The binder in this series covered a mostly helical patch on an EthD domain-containing protein from Solirubrobacterales, a surface that mixed hydrophobic and charged side chains and was bordered by loops and strands. The binder was a nanobody, numbered here sequentially along its chain. Every structure and effect on binding below came from prediction, so each is presumably a sensible estimate, but none was measured.

Target sequence: MGTRKLYLVFSKPPDRVSDDEYQRWYDVHARENIQSPGFVSARRFAITPSRGDDAPLSHLALYEYEDEQQVWRDDLDRRIGLGMIQLPEWFREITFQSWDCSALSDRIDP

Starting nanobody: QVQLQESGGGLVQPGGSLRLSCAASGSTDEHNLMGWYRQTPGNQRELVATILYTGKSYYADSLKGRFTISRENAENTVYLQMNSLKPEDTAIYYCKYAILRFGYGGYDYWGQGTQVTVSS

A model of the two together, with the target as the first chain:
């Protein structure tokens, strides 16, 4: 049984892109990303400030996967190199920050 | 902004060879994909070949074996060696540059195109 891992992608769209346009694109984008082997699911979240802190990146795409990260990275590289992925012209203006995470514990319930 | 300078096109007879070059300058990123697409009148641009900053390359199935893509990372330059050229290779060849983000192809920059004509 593979170990459950997370790939967390925080982002902020450029100011010239509306929330509706960004959401519509990202729904398709996330669906496209999880077609690579190893992915279990994706879910998107809006980020809001907490207790007066800044939230410089306003969106999170949370991906769950099993197997080694390289498995899905190699497949994405192949799809990109073969021209199978279309991205909006403003994609390069998105601010991204991402992390790979492995579980340190079992799930903790109330 | 990324600027692309293409060169190496021209007129060649069937069976001949050409080498296309494309140099990227401006706001480049070391994690990139470069490559070539081509277009004939009335048709969409089609993939010819691409190459990642790592050197991993990809080809349209119909062109594998005749065309070779390579790159010089220090110069941000991609090359397309085209051998055994046929009249059906006649097209405008466009250089592509894309910044890769999070293992994903980025926004595309395109060159102005260079004409390749294969005729007797």
């Amino acid at each position: 049984m593979g170990t459950r891992k997370l790939y967390l992608v925080f982002s902020k769209p450029p100011d010239r892109v509306s929330d509706d346009e960004y959401q519509r694109w990202y729904d398709v984008h996330a669906r496209e990303n999880i077609q690579s082997p190893g992915f279990v699911s994706a879910r998107r979240f809006a980020i809001t400030p907490s207790r007066g802190d800044d939230a410089p990146l306003s969106h999170l795409a949370l991906y769950e996967y099993e197997d080694e990260q390289q498995v899905w990275r190699d497949d994405l590289d192949r799809r990109i190199g073969l021209g199978m992925i279309q991205l909006p012209e403003w994609f390069r203006e998105i601010t991204f920050q991402s992390w790979d995470c492995s579980a340190l514990s079992d799930r903790i319930d109330p | 902004q990324v600027q692309l300078q293409e060169s190496g096109g021209g007129l060649v007879q069937p069976g001949g060879s050409l080498r296309l070059s494309c140099a990227a300058s401006g706001s480049t990123d070391e994690h990139n994909l470069m490559g070539w697409y081509r277009q004939t009148p009335g048709n969409q641009r089609e993939l010819v070949a691409t190459i990642l900053y790592t050197g991993k390359s990809y080809y349209a199935d119909s062109l594998k074996g005749r065309f070779t893509i390579s790159r010089e990372n220090a110069e941000n330059t991609v090359y397309l060696q085209m051998n055994s050229l046929k009249p059906e290779d006649t097209a405008i060849y466009y250089c592509k540059y894309a910044i890769l983000r999070f293992g994903y192809g980025g926004y595309d920059y395109w060159g102005q195109g260079t004409q390749v004509t294969v005729s007797s």

At the start, the nanobody's Thr50, Leu52 and Tyr58, in CDR2, lay along the target stretch from Asp77 to Leu82. Its CDR3 reached target residues including Ile80, Arg92 and Phe96. Each candidate was compared with the baseline, the best design up to that point.

The first candidate combined threonine 50 to valine, leucine 52 to tyrosine and tyrosine 109 to arginine, and predicted affinity decreased sharply. The binder's Thr50 had hydrogen-bonded to the backbone of target Gly81, its Leu52 had rested on Asp77, and its Tyr109, in CDR3, had both packed against and hydrogen-bonded to Arg92. No reliable pose emerged for the variant. Valine lacks a hydroxyl, and a new arginine might repel target Arg92, but no single mutation could be blamed.

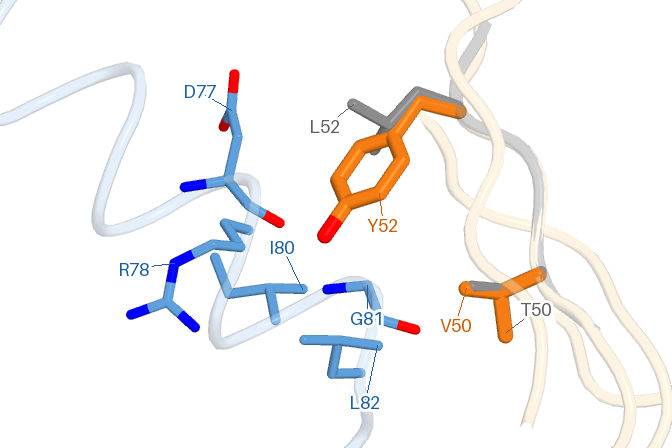
Leucine 52 to tyrosine and threonine 50 to valine, overlaid on the earlier pose near target Asp77, Ile80 and Gly81, with old side chains gray, new ones orange and target residues blue. Dashes in these pictures mark polar contacts in a single prediction; a bond that most other predictions lack is treated as absent in the text.

Mutating glycine 103 to arginine in CDR3 left predicted binding essentially unchanged. The glycine had grazed target Arg73 and Leu76, while the arginine only brushed Tyr7, Phe96 and Ser98. Neither made a substantial contact, and the starting design remained the baseline.

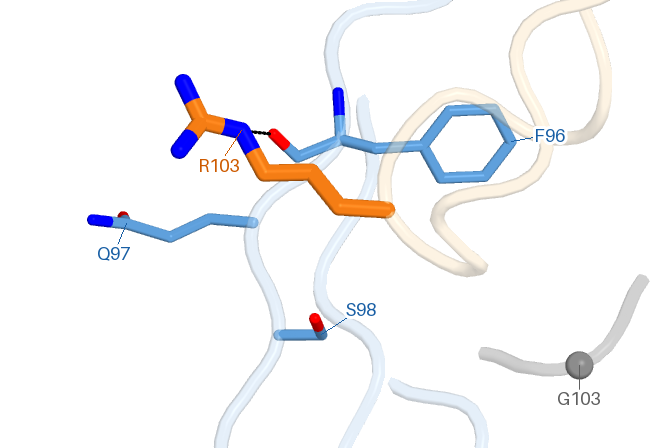
Glycine 103 to arginine near target Phe96, Gln97 and Ser98, with the old binder overlaid on the new pose.

Next door, tyrosine 104 to phenylalanine came out ahead in the prediction and was kept. The tyrosine had lain against target His29, Asn33, Leu76 and Ile80. The phenylalanine retained Asn33 and Leu76 and reached an aromatic cluster of Tyr7, Phe39, Tyr63 and Trp72, where a ring without a hydroxyl was probably easier to bury. The binder's Tyr107 also gained packing on target Phe91 and a hydrogen bond to the Ile94 backbone.

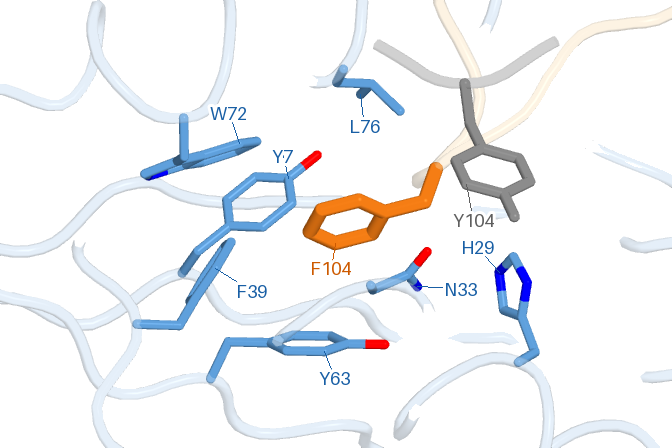
Tyrosine 104 to phenylalanine among target Tyr7, Asn33, Phe39, Tyr63, Trp72 and Leu76.

With glycine 105 to proline, predicted affinity increased, and this candidate became the baseline. The glycine had scarcely met target Leu87 and Phe91, whereas the proline packed against Ile80 and Leu87. Proline adds nonpolar surface and restricts the backbone, and either could have helped CDR3.

The pose also shifted. The binder's Leu33 moved from target Ile80 to Gly81, its Leu100 left Ile80, and its Phe104 left Tyr7. Its Arg101 gained hydrogen bonds to the backbone of target Arg92 and Ile94.

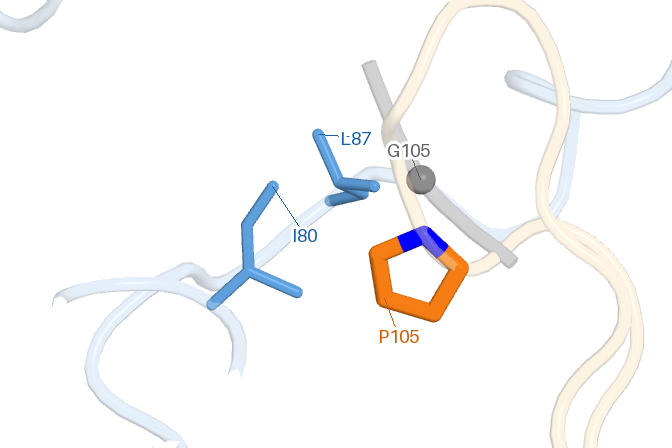
Glycine 105 to proline beside target Ile80 and Leu87, with the old binder overlaid on the new pose.

Serine 57 to alanine, in CDR2, had no appreciable predicted effect and was not adopted. Neither side chain made lasting contact with the target.

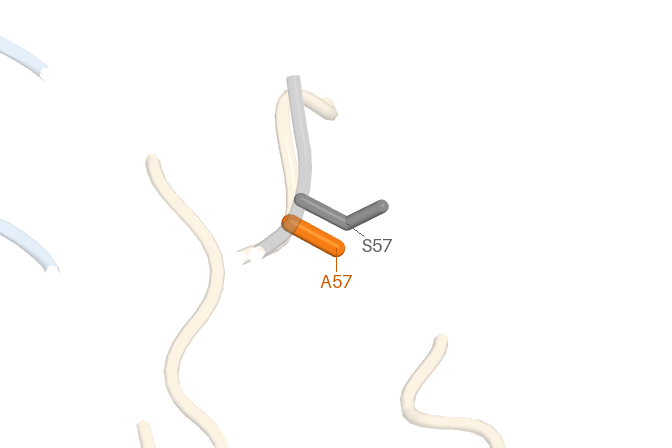
Serine 57 to alanine, with no target residue close enough to draw.

Phenylalanine 104 to leucine came out level in the prediction, so phenylalanine stayed. In the shifted pose, the ring had packed against target His29, Ile80, Ile85, Leu87 and Phe91. Leucine kept Ile80, Leu87 and Phe91 and added Leu76, while the binder's Leu33 lost target Gly81. The site seemed to need hydrophobic bulk more than aromaticity.

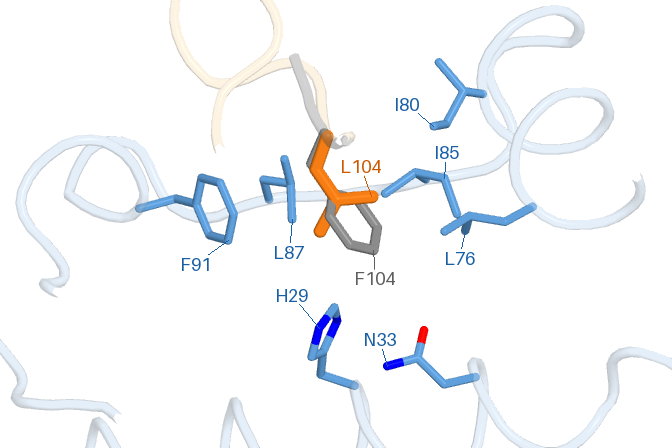
Phenylalanine 104 to leucine among target His29, Leu76, Ile80, Ile85, Leu87 and Phe91.

Back in CDR2, leucine 52 to phenylalanine was computed to be favorable and was carried forward. Leucine had reached only target Asp77, but the ring also covered Ile80 and Gly81. Because glycine has no side chain, it leaves room on a helix surface that a flat ring could plausibly fill. Elsewhere, the binder's Phe102 gained target Ser98, and its Leu33 lost Gly81.

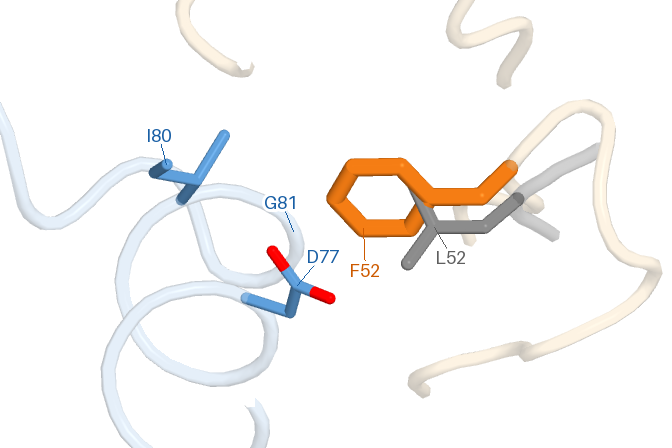
Leucine 52 to phenylalanine against target Asp77, Ile80 and Gly81.

For arginine 101 to isoleucine, in CDR3, the predicted effect was positive, giving a new baseline. Hydrogen bonds to the backbone of target Arg92 and Ile94 gave way to packing against Phe91 and Arg92, and the binder's Pro105 lost target Leu87. Nonpolar contact may have been worth more than those bonds, and removing a positive charge near target Arg92 may also have helped.

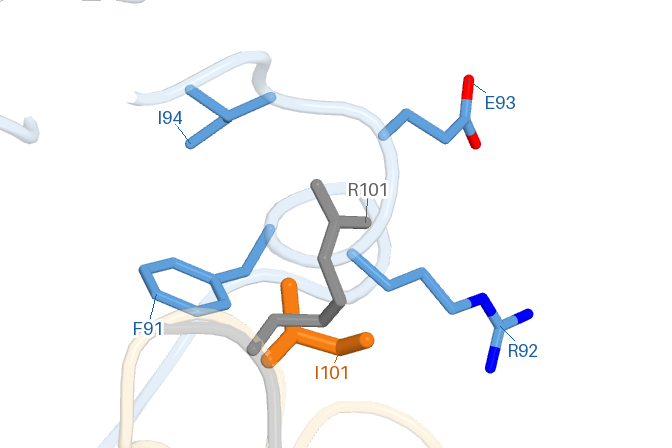
Arginine 101 to isoleucine beside target Phe91, Arg92, Glu93 and Ile94.

Predicted binding was greatly reduced by tyrosine 58 to asparagine. This CDR2 tyrosine had spanned target Asp77, Arg78, Gly81 and Leu82, and without it the binder could not be placed with confidence. A short polar side chain probably could not replace that broad contact.

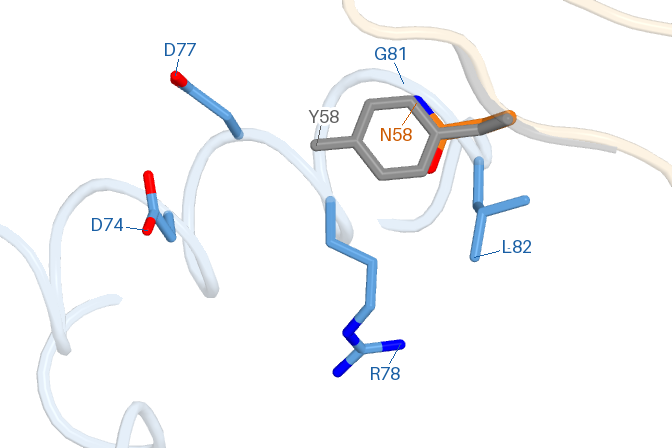
Tyrosine 58 to asparagine, overlaid on the earlier pose near target Asp77, Arg78, Gly81 and Leu82.

Threonine 50 to isoleucine fell far behind in the prediction. Isoleucine still touched target Gly81, but the hydrogen bond to its backbone was gone. The binder's Phe52 also lost target Ile80, its Tyr58 lost Gly81, and its Phe104 lost Leu76. The larger, hydroxyl-free side chain may have both removed an anchor and pushed its neighbors off the helix.

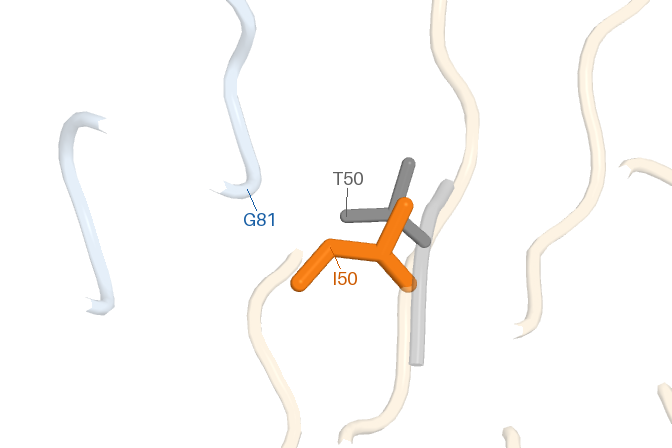
Threonine 50 to isoleucine beside target Gly81.

In CDR1, aspartate 29 to serine was computed to be neutral and was left out. The position had no persistent target contact with or without its charge.

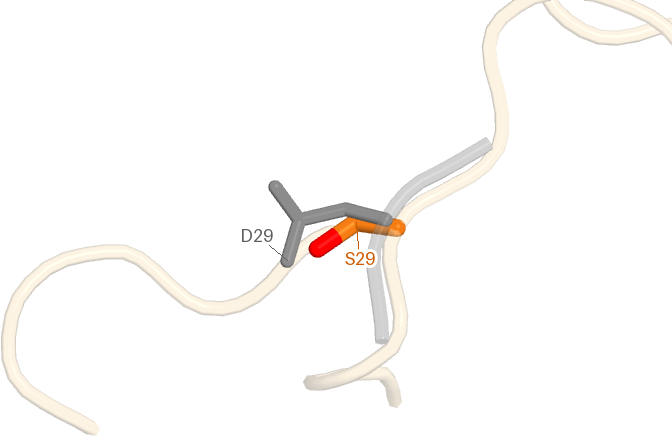
Aspartate 29 to serine, with no target residue within drawing range.

Serine 57 to alanine was tried on the current baseline, and predicted affinity again held steady. Both residues stayed clear of the target, and serine was retained.

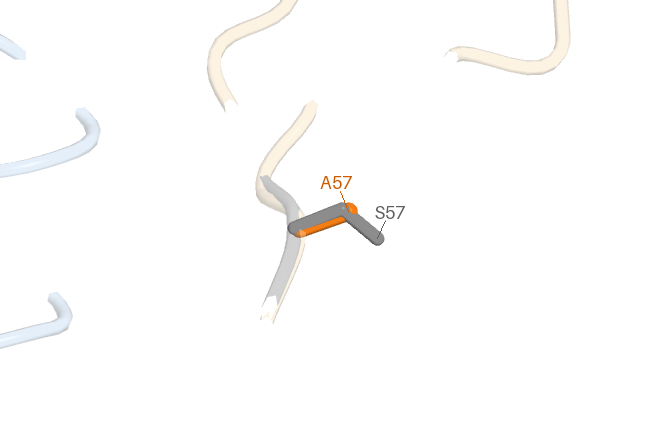
Serine 57 to alanine, shown without target residues because none lay close enough.

The reverse mutation phenylalanine 52 to leucine was computed to be unfavorable. Contact shrank from target Asp77, Ile80 and Gly81 to Asp77 alone, and the binder's Phe104 lost target Leu76. The binder's Leu33 regained target Gly81 and its Pro105 regained Leu87, apparently without compensating. This supported keeping the ring.

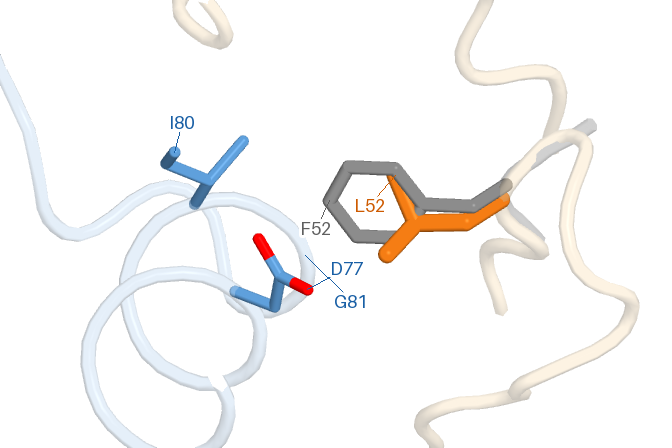
Phenylalanine 52 to leucine near target Asp77, Ile80 and Gly81.

Tyrosine 58 to aspartate had a strongly negative predicted effect. No dependable pose replaced the one in which tyrosine covered target Asp77, Arg78, Gly81 and Leu82. Repulsion from target Asp74 and Asp77 was possible, but neutral asparagine had fared similarly, so loss of the ring was the simpler explanation.

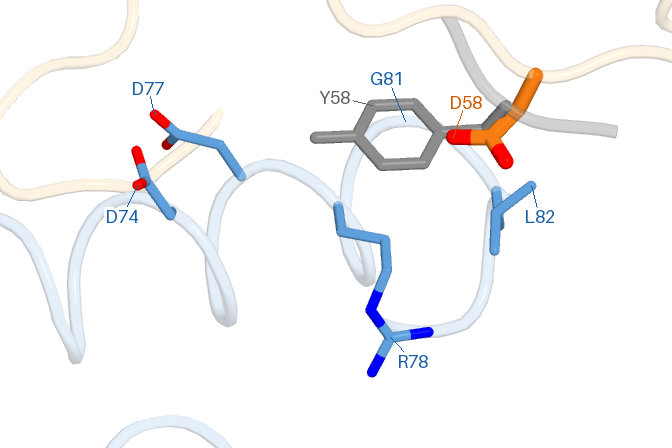
Tyrosine 58 to aspartate near target Asp74, Asp77, Arg78, Gly81 and Leu82.

Another candidate joined glutamate 30 to lysine, phenylalanine 102 to asparagine and glycine 106 to alanine. Predicted binding improved, and all were carried forward. Position 30, in CDR1, had no stable target contact before or after. In CDR3, Asn102 kept target Phe96 but gave up the phenylalanine's contacts with Val9 and Ser98. The binder's Ala106 packed against target Phe91 and Arg92, replacing the glycine's backbone hydrogen bond to Arg92, and its Ile101 gained Phe96. Closer nonpolar packing could have explained the gain, but no mutation was tested alone.

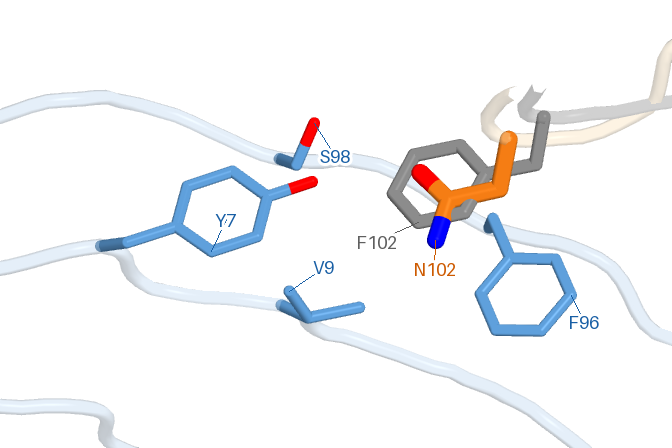
Phenylalanine 102 to asparagine near target Tyr7, Val9, Phe96 and Ser98.

Together, phenylalanine 52 to tryptophan, tyrosine 58 to asparagine and alanine 106 to proline decreased predicted affinity steeply. The original residues had covered the target from Asp77 to Leu82 and at Phe91 and Arg92, and the variant yielded no trustworthy pose. Asn58 had caused a similar drop by itself, so little could be concluded about the tryptophan or the proline.

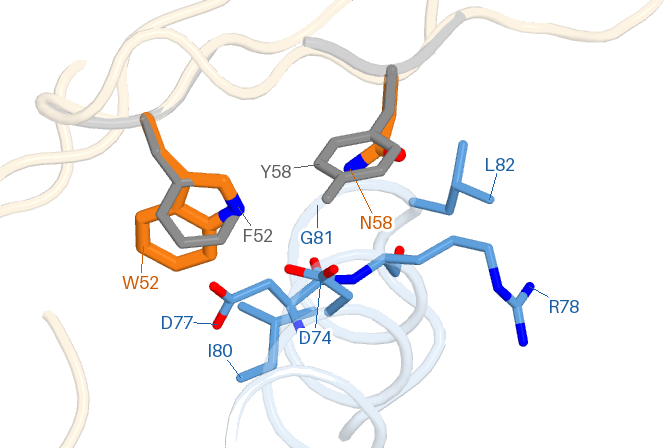
Tyrosine 58 to asparagine and phenylalanine 52 to tryptophan, overlaid on the earlier pose near target Asp77, Arg78, Ile80, Gly81 and Leu82.

The best design overall differed from the start by Lys30, Phe52, Ile101, Asn102, Phe104, Pro105 and Ala106. It came out far ahead of the start in the prediction, with a confidently modelled interface.

Final nanobody: QVQLQESGGGLVQPGGSLRLSCAASGSTDKHNLMGWYRQTPGNQRELVATIFYTGKSYYADSLKGRFTISRENAENTVYLQMNSLKPEDTAIYYCKYAILINGFPAYDYWGQGTQVTVSS

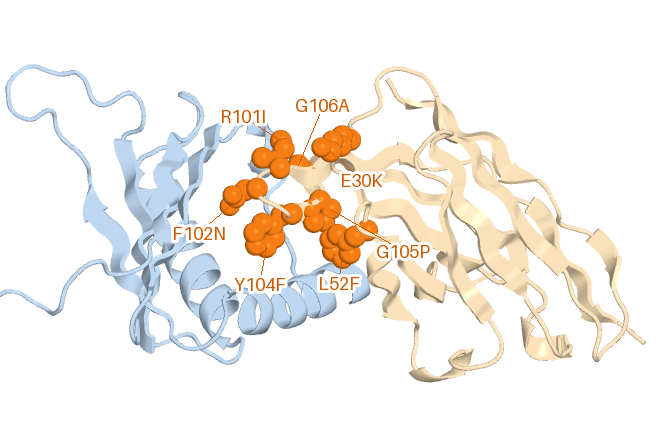
The final complex, with the target pale blue, the binder pale orange and side chains that differ from the start as orange spheres.

Along the target helix from Asp77 to Leu82, the predictions favored a small hydrogen-bonding threonine at binder position 50, with aromatic rings at 52 and 58. The binder's Leu47 on target Leu82, and its Lys56 in salt bridges with Asp74 and Asp77, completed that side, although neither was varied.

In CDR3, the predictions favored phenylalanine or leucine at 104, among target Leu76, Ile80, Leu87 and Phe91, with proline at 105 against Ile80. They preferred isoleucine to arginine at 101, beside target Phe91, Arg92 and Phe96, where the binder's Asn102, Ala106 and Tyr107 also packed. The substitutions tried at binder positions 29, 57 and 103 made little predicted difference. The changes to avoid were a nonpolar replacement for Thr50, a short polar or acidic residue at 58, and a return to the smaller leucine at 52.